The target is a DUF952 domain-containing protein from Eubacterium.

Target sequence: MFIIHSLKESDWNECKDKKYYGDFSINKFGFIHCSEISTYQWVAPNFKNETEKMVLLVIDTDKLENKVVWEDLRNCGVKYPHIYGLLNISAVVDVVLHLWSDDKEWIVNEELLKYNNES

Starting minibinder sequence: LPPPPDPEKFATFQRLLERLEEAAAAGDEDAADEVVAEMREFAPPMYRAWARFYREYEDGEISLEELVRLVKMQ

Modelled complex:
Amino acid sequence: MFIIHSLKESDWNECKDKKYYGDFSINKFGFIHCSEISTYQWVAPNFKNETEKMVLLVIDTDKLENKVVWEDLRNCGVKYPHIYGLLNISAVVDVVLHLWSDDKEWIVNEELLKYNNES
Amino acid sequence: LPPPPDPEKFATFQRLLERLEEAAAAGDEDAADEVVAEMREFAPPMYRAWARFYREYEDGEISLEELVRLVKMQ
């Protein structure tokens, strides 16, 4: 199945040619915070003040070297996938631009539609 | 498409985030400490993930603005 992770494009450019990503996230949180495409709308507002371009990594969970656990740490009624360890870059199957409306609302990039996890 | 499963709880946490941002913008550490305590009571499992950078904030290793940024990355 596919999960997504948002980060600054500059941060992605620094790590895209490496084997692993997430040293900062592991040191600060103990995991890498992800979402599903259907739940990212609840995460996106946290980044409304970001001035740098952002991208979304599309991650194939079948290719991950580390475990993914769905958790609701914020007690908001939505479980989010957390990667408990470094992200092996080989699990990133696509990178798409994080789109914003003029009002700083997240716009679903059409390129994400092929990664739908509906069951 | 899907609404949050618990809209009231979702809104409660969003309001806590807004108050934390306001405290940081004002440089009001007493207000920020109050919000963090409320977040800890509201979502205890989240505390483990945030305890590391909250301690760094208390020790002066990161600023209140950086604390807000880290909390929002969750």

All structures here were predicted, and each outcome comes from comparing them computationally, not from measurement.

The first step combined the binder mutations L1M, P3K and K9E, and computed binding went down. The loop residues L1 and P3 had only grazed target Q41 and W42, while K9 in helix 1 had rested on target N75. The variant could not be placed reliably on the target, so its new contacts were unknown.

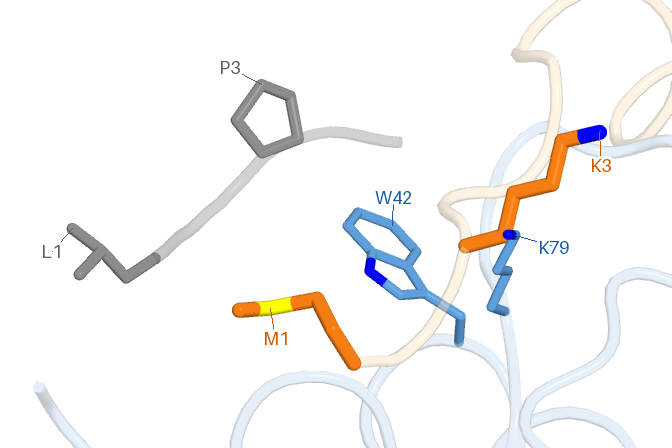
L1M and P3K overlaid on the earlier pose near target W42 and K79, with old side chains in gray, new ones in orange and target residues in blue. These views use one predicted model apiece and draw its polar contacts as dashes; a bond that most other predictions lack is treated as absent in the text.

R48Y, V71Y and M73H were disfavored by the calculation. In the starting design, R48 lay at the edge of target Y84, the backbone of V71 hydrogen-bonded to target R74, and M73 lay against target F24 and F29. No dependable pose emerged, but a polar histidine may suit those two aromatic rings less well than a flexible, nonpolar methionine.

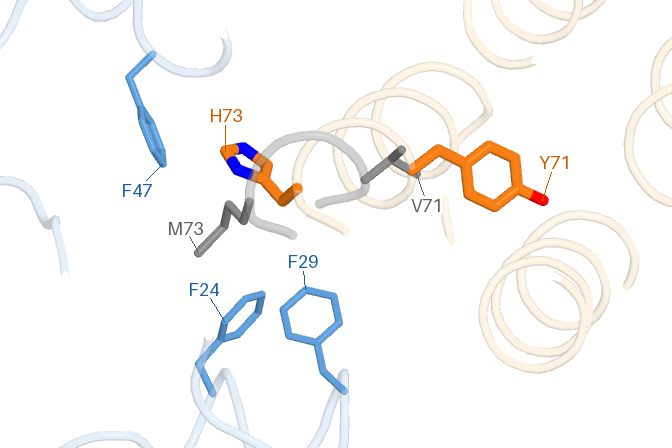
M73H and V71Y, shown with target F24, F29 and F47.

With L1F, D6Y and M73N, computed binding fell, and the binder's placement was uncertain. L1 and D6 had made only marginal contact, so the polar replacement of M73 beside target F24 and F29 was again a plausible cause, although neither step tested it alone.

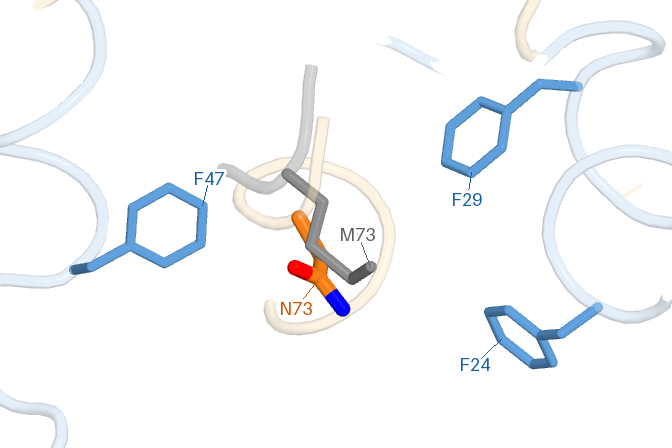
M73N, shown with target F24, F29 and F47.

The next step, P3E, A43G and L70T, lowered computed binding and gave no trustworthy pose. Binder A43 had touched target R74 from a loop, and L70 in helix 4 had nestled among target F24, K28 and F29. Glycine loosens a backbone, and threonine offers less nonpolar surface than leucine, so either could have contributed.

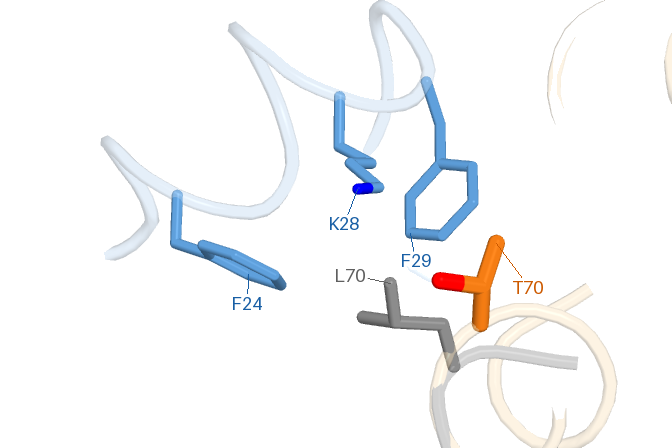
L70T, shown with target F24, K28 and F29.

P5V, F10V and A43F together were disfavored. Binder P5 had sat against target G77 and V78, F10 against target W42 and C76, and A43 against target R74. Three packing residues changed shape at once, and without a reliable model their effects could not be separated.

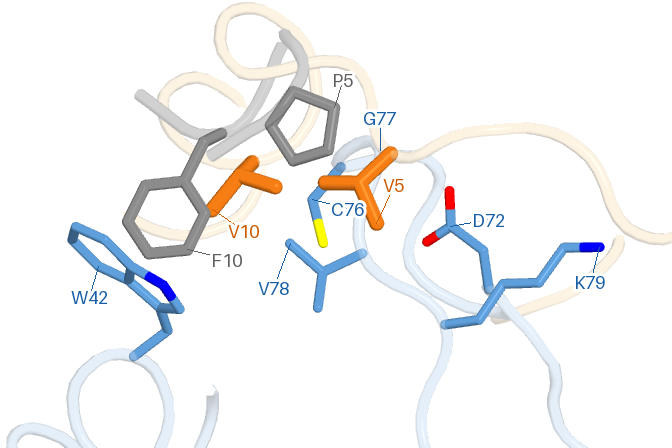
P5V and F10V overlaid on the earlier pose near target W42, C76, G77 and V78.

After P5W, F13W and A49M, computed binding went down. All three enlarged side chains already in contact: P5 with target G77 and V78, F13 with target R74, and A49 with target F31. Crowding was a possible reason, though the predicted complex was too uncertain to show it.

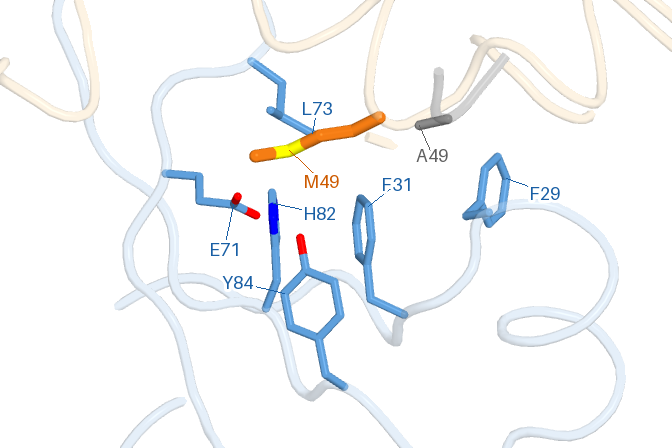
A49M overlaid on the earlier pose near target F29, F31, L73 and Y84.

Q74I, at the binder's C-terminus, raised computed binding and replaced the starting sequence as the best design so far. Isoleucine kept the contact that glutamine had made with target F29 and added a backbone hydrogen bond to target H33. Nearby, binder K72 gained a backbone hydrogen bond to target R74. A nonpolar side chain probably settled better against the aromatic ring, positioning the chain end for those bonds.

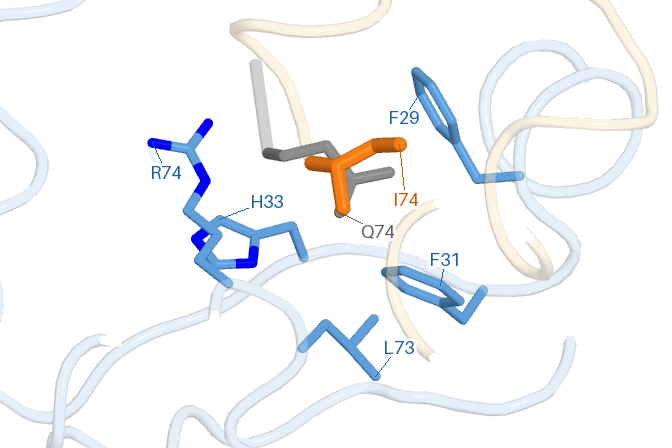
Q74I, shown with target F29, F31, H33, L73 and R74.

Adding Q14W, A43L and I74V to that design sent computed binding sharply down. Binder Q14 had brushed target R74, A43 had packed against it, and I74 had engaged target F29 and H33. No clear pose remained to show whether bulk near target R74 or the shorter terminal side chain mattered more.

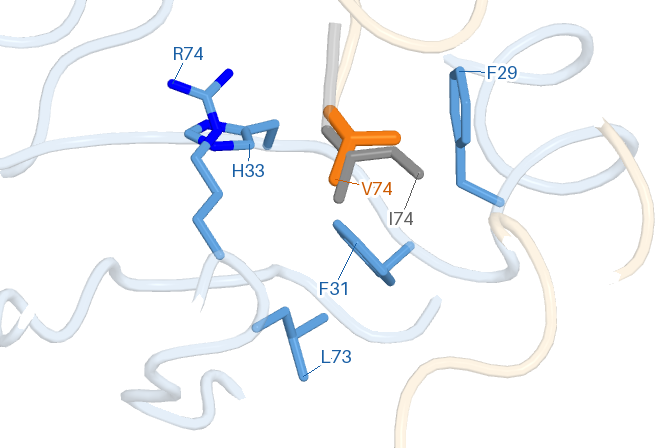
I74V, shown with target F29, F31, H33, L73 and R74.

D6V, F13W and F42S were strongly disfavored. Binder D6 had skimmed target C76 and G77, F13 had leaned on target R74, and F42 had met target N75 through packing and a backbone hydrogen bond. Enlarging one aromatic side chain and removing another may have spoiled the fit to this target loop, but the new arrangement was unresolved.

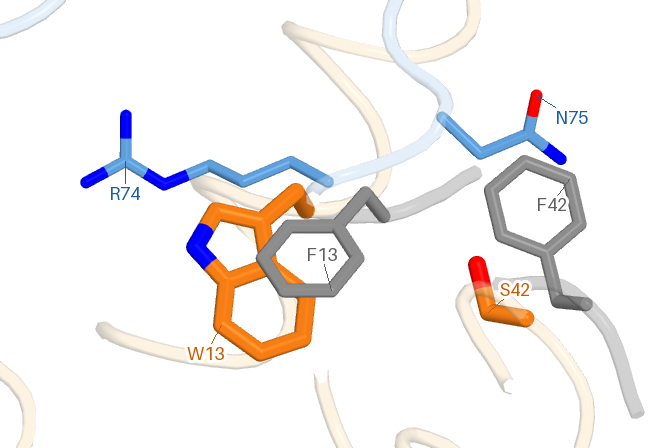
F42S and F13W, shown with target R74 and N75.

K9L, F10Y and I74R brought a large drop in computed binding, with no credible placement. Leucine could not reproduce the side-chain hydrogen bond from binder K9 to target N75. Tyrosine added a hydroxyl where F10 had met target W42 and C76, and arginine put a charge where I74 had met target F29. Any of these might have been costly.

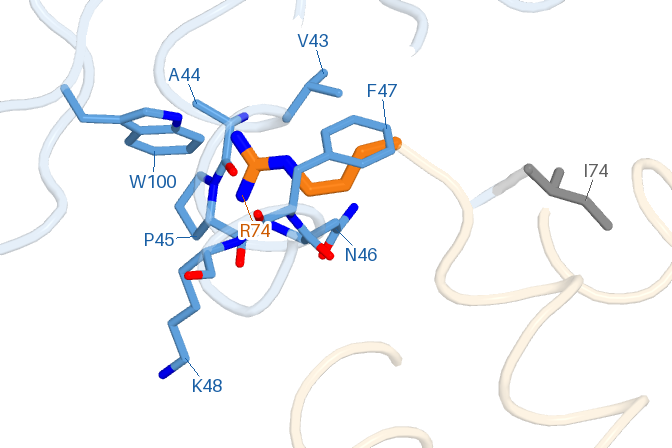
I74R overlaid on the earlier pose, with target P45, N46, F47, K48 and W100.

With L17K, F53Y and I74F, computed binding declined. Binder L17 had made no consistent target contact, F53 had lain against target K28 and F29, and I74 had shared that same F29. Two larger side chains may have competed for room there, although no firm pose supported this reading.

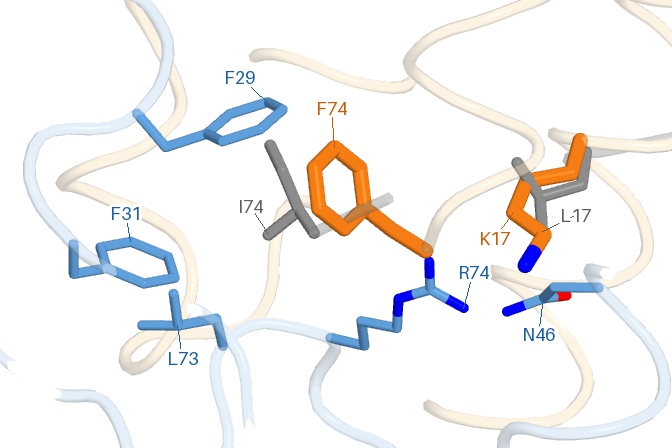
I74F and L17K overlaid on the earlier pose, with target F29, F31, N46, L73 and R74.

E21D, P45R and M46F were favored by the calculation, and all three were carried forward. In helix 3, R45 kept proline's contact with target L73 and added a salt bridge to target E71. F46, like methionine, packed against target L73 and R74 and made a backbone-to-backbone hydrogen bond with that leucine. Binder D21 just reached target N49.

The new charge pair or the broader aromatic surface may have outweighed several losses: binder E56 and L70 gave up their salt bridge and packing, respectively, with target K28, and V71 lost its backbone bond to target R74.

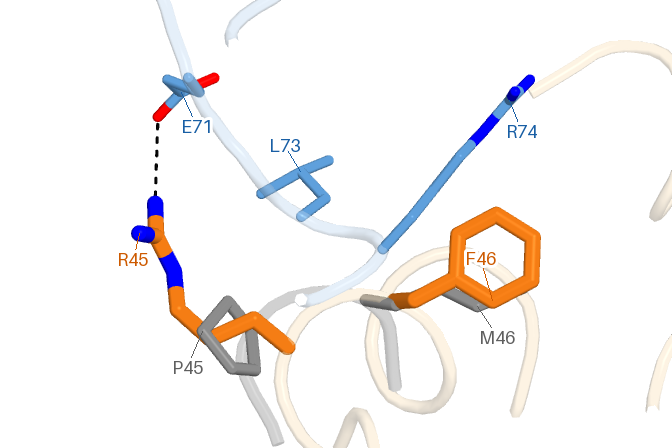
M46F and P45R, shown with target E71, L73 and R74.

P2R, R45K and F53L left computed binding essentially unchanged and were not kept. Binder position 2 stayed peripheral, K45 touched target L73 without bridging to target E71, and L53 retained target F29 but not K28. Binder K9 also lost its hydrogen bond to target N75. These losses did not explain the level outcome, which suggested that the salt bridge was not essential.

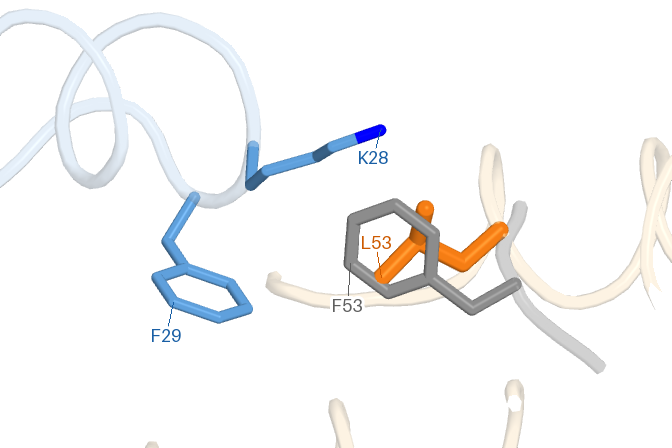
F53L, shown with target K28 and F29.

With E18D, A49V and F53H, computed binding rose substantially, giving a new best design so far. Where A49 had only grazed target K28 and F29, valine packed against target F29 and F31. H53 gave up target F29 but stayed against target K28 and hydrogen-bonded to its backbone, which a phenylalanine side chain cannot do. Binder L70 regained target K28, while position 18 still had no stable contact. A modest nonpolar filler beside a new polar bond plausibly explained the gain, though neither was isolated.

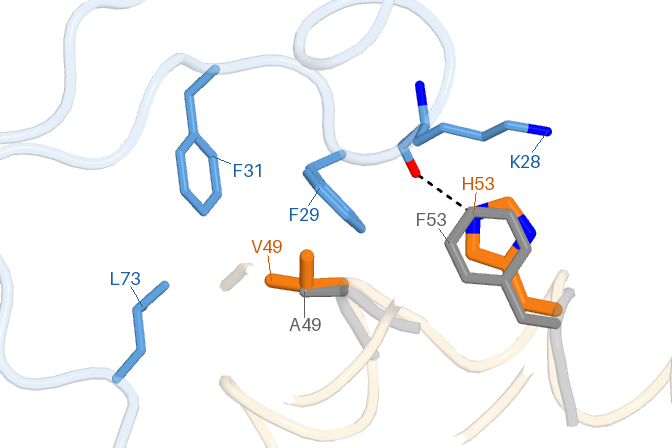
A49V and F53H, shown with target K28, F29, F31 and L73.

F10M, F46M and I74Q were heavily disfavored. M10 kept target C76 but lost W42, and M46 kept target L73 but lost R74. Q74 lost target F31 and exchanged the backbone bond to target H33 for one to target R74. New packing by binder P2 and P5 evidently did not compensate. The result agreed with the earlier preference for isoleucine at position 74, although all three mutations may have contributed.

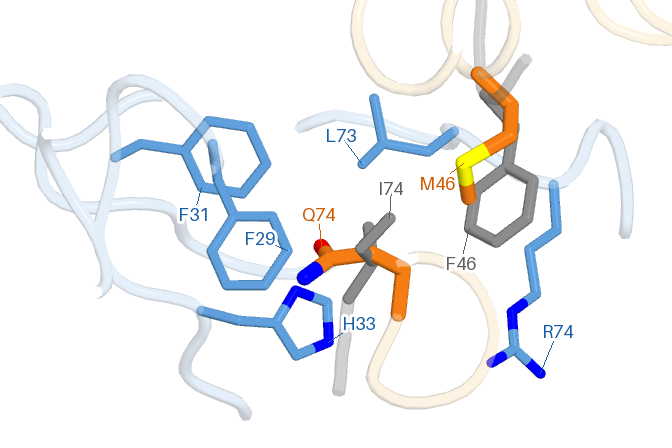
I74Q and F46M, shown with target F29, F31, H33, L73 and R74.

R45E, F46L and R69Q took computed binding down. E45 still touched target L73, but now carried the same charge as target E71 and lost the salt bridge. L46 held on to target L73 but not R74, and Q69 lost a faint contact with target F24. Charge repulsion and reduced packing may have outweighed the backbone bond that binder K72 gained to target R74.

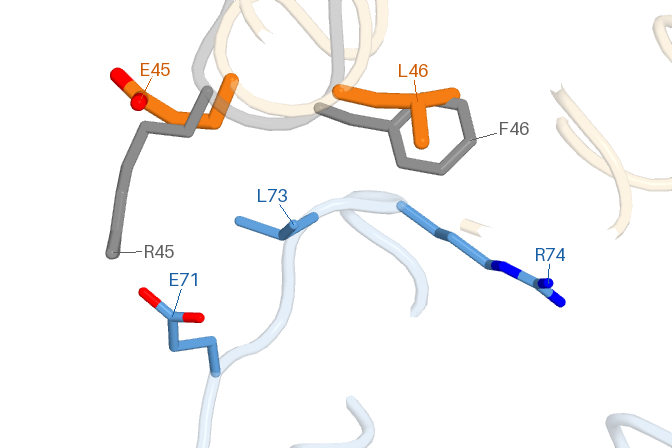
F46L and R45E, shown with target E71, L73 and R74.

P3S, P5S and F10I moved computed binding up and were kept. Position 3 went from grazing target W42 to packing against target G77. S5 traded proline's contact with target V78 for target W42 and a backbone-to-backbone hydrogen bond with target G77, while I10 preserved the contacts with target W42 and C76. Elsewhere, binder D18 gained a salt bridge to target K48, while K9 and F42 lost contacts with target N75. Replacing proline frees the backbone and supplies an amide hydrogen, which may have helped this segment follow the target loop.

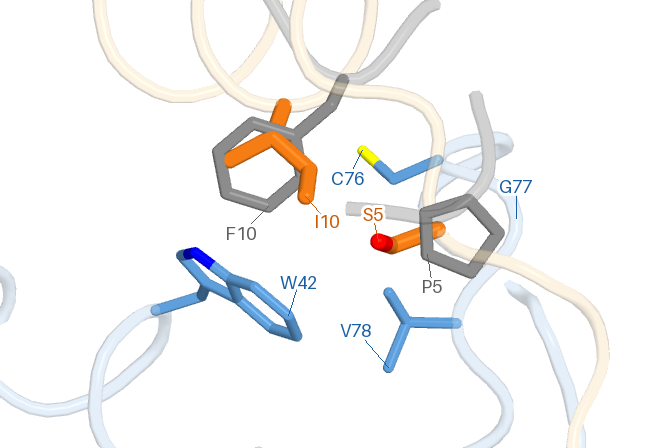
P5S and F10I, shown with target W42, C76, G77 and V78.

That design was the best overall, with a confidently predicted interface and computed binding far above the start. It carried P3S, P5S, F10I, E18D, E21D, P45R, M46F, A49V, F53H and Q74I.

Final sequence: LPSPSDPEKIATFQRLLDRLDEAAAAGDEDAADEVVAEMREFAPRFYRVWARHYREYEDGEISLEELVRLVKMI

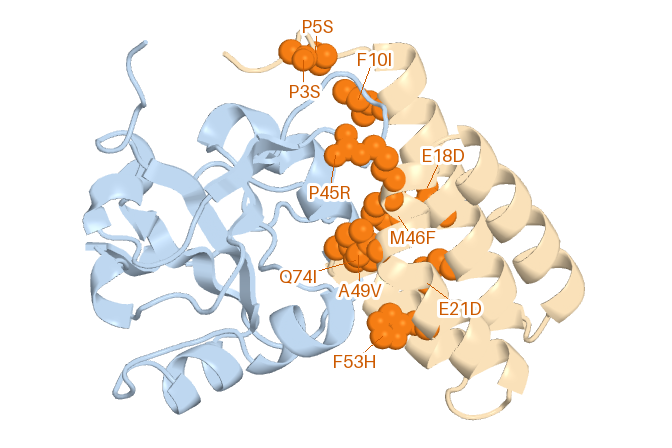
The whole final complex, with the target in pale blue, the binder in pale orange and side chains that differ from the start as orange spheres.

For this target, the predictions favor nonpolar side chains of moderate size over the aromatic patch of target F24, F29 and F31, supplied by binder V49, L70, M73 and I74. Only the isoleucine was supported by a single mutation, so the other preferences are inferred from combinations. At the patch's edge, the favored designs place a hydrogen-bonding histidine at binder position 53, against target K28.

Along the target loop from L73 to G77, the predictions favor backbone hydrogen bonds from binder positions 5, 6, 42 and 46, an aromatic ring at 46, and small residues in place of proline at 3 and 5. They also favor a hydrophobic side chain at binder position 10 that reaches target W42, and a positive one at 45 near target E71. Variants were disfavored when they included polar residues at binder positions 70, 73 or 74, a negative charge at 45, tryptophan at 13, or any tested replacement for the alanine at 43.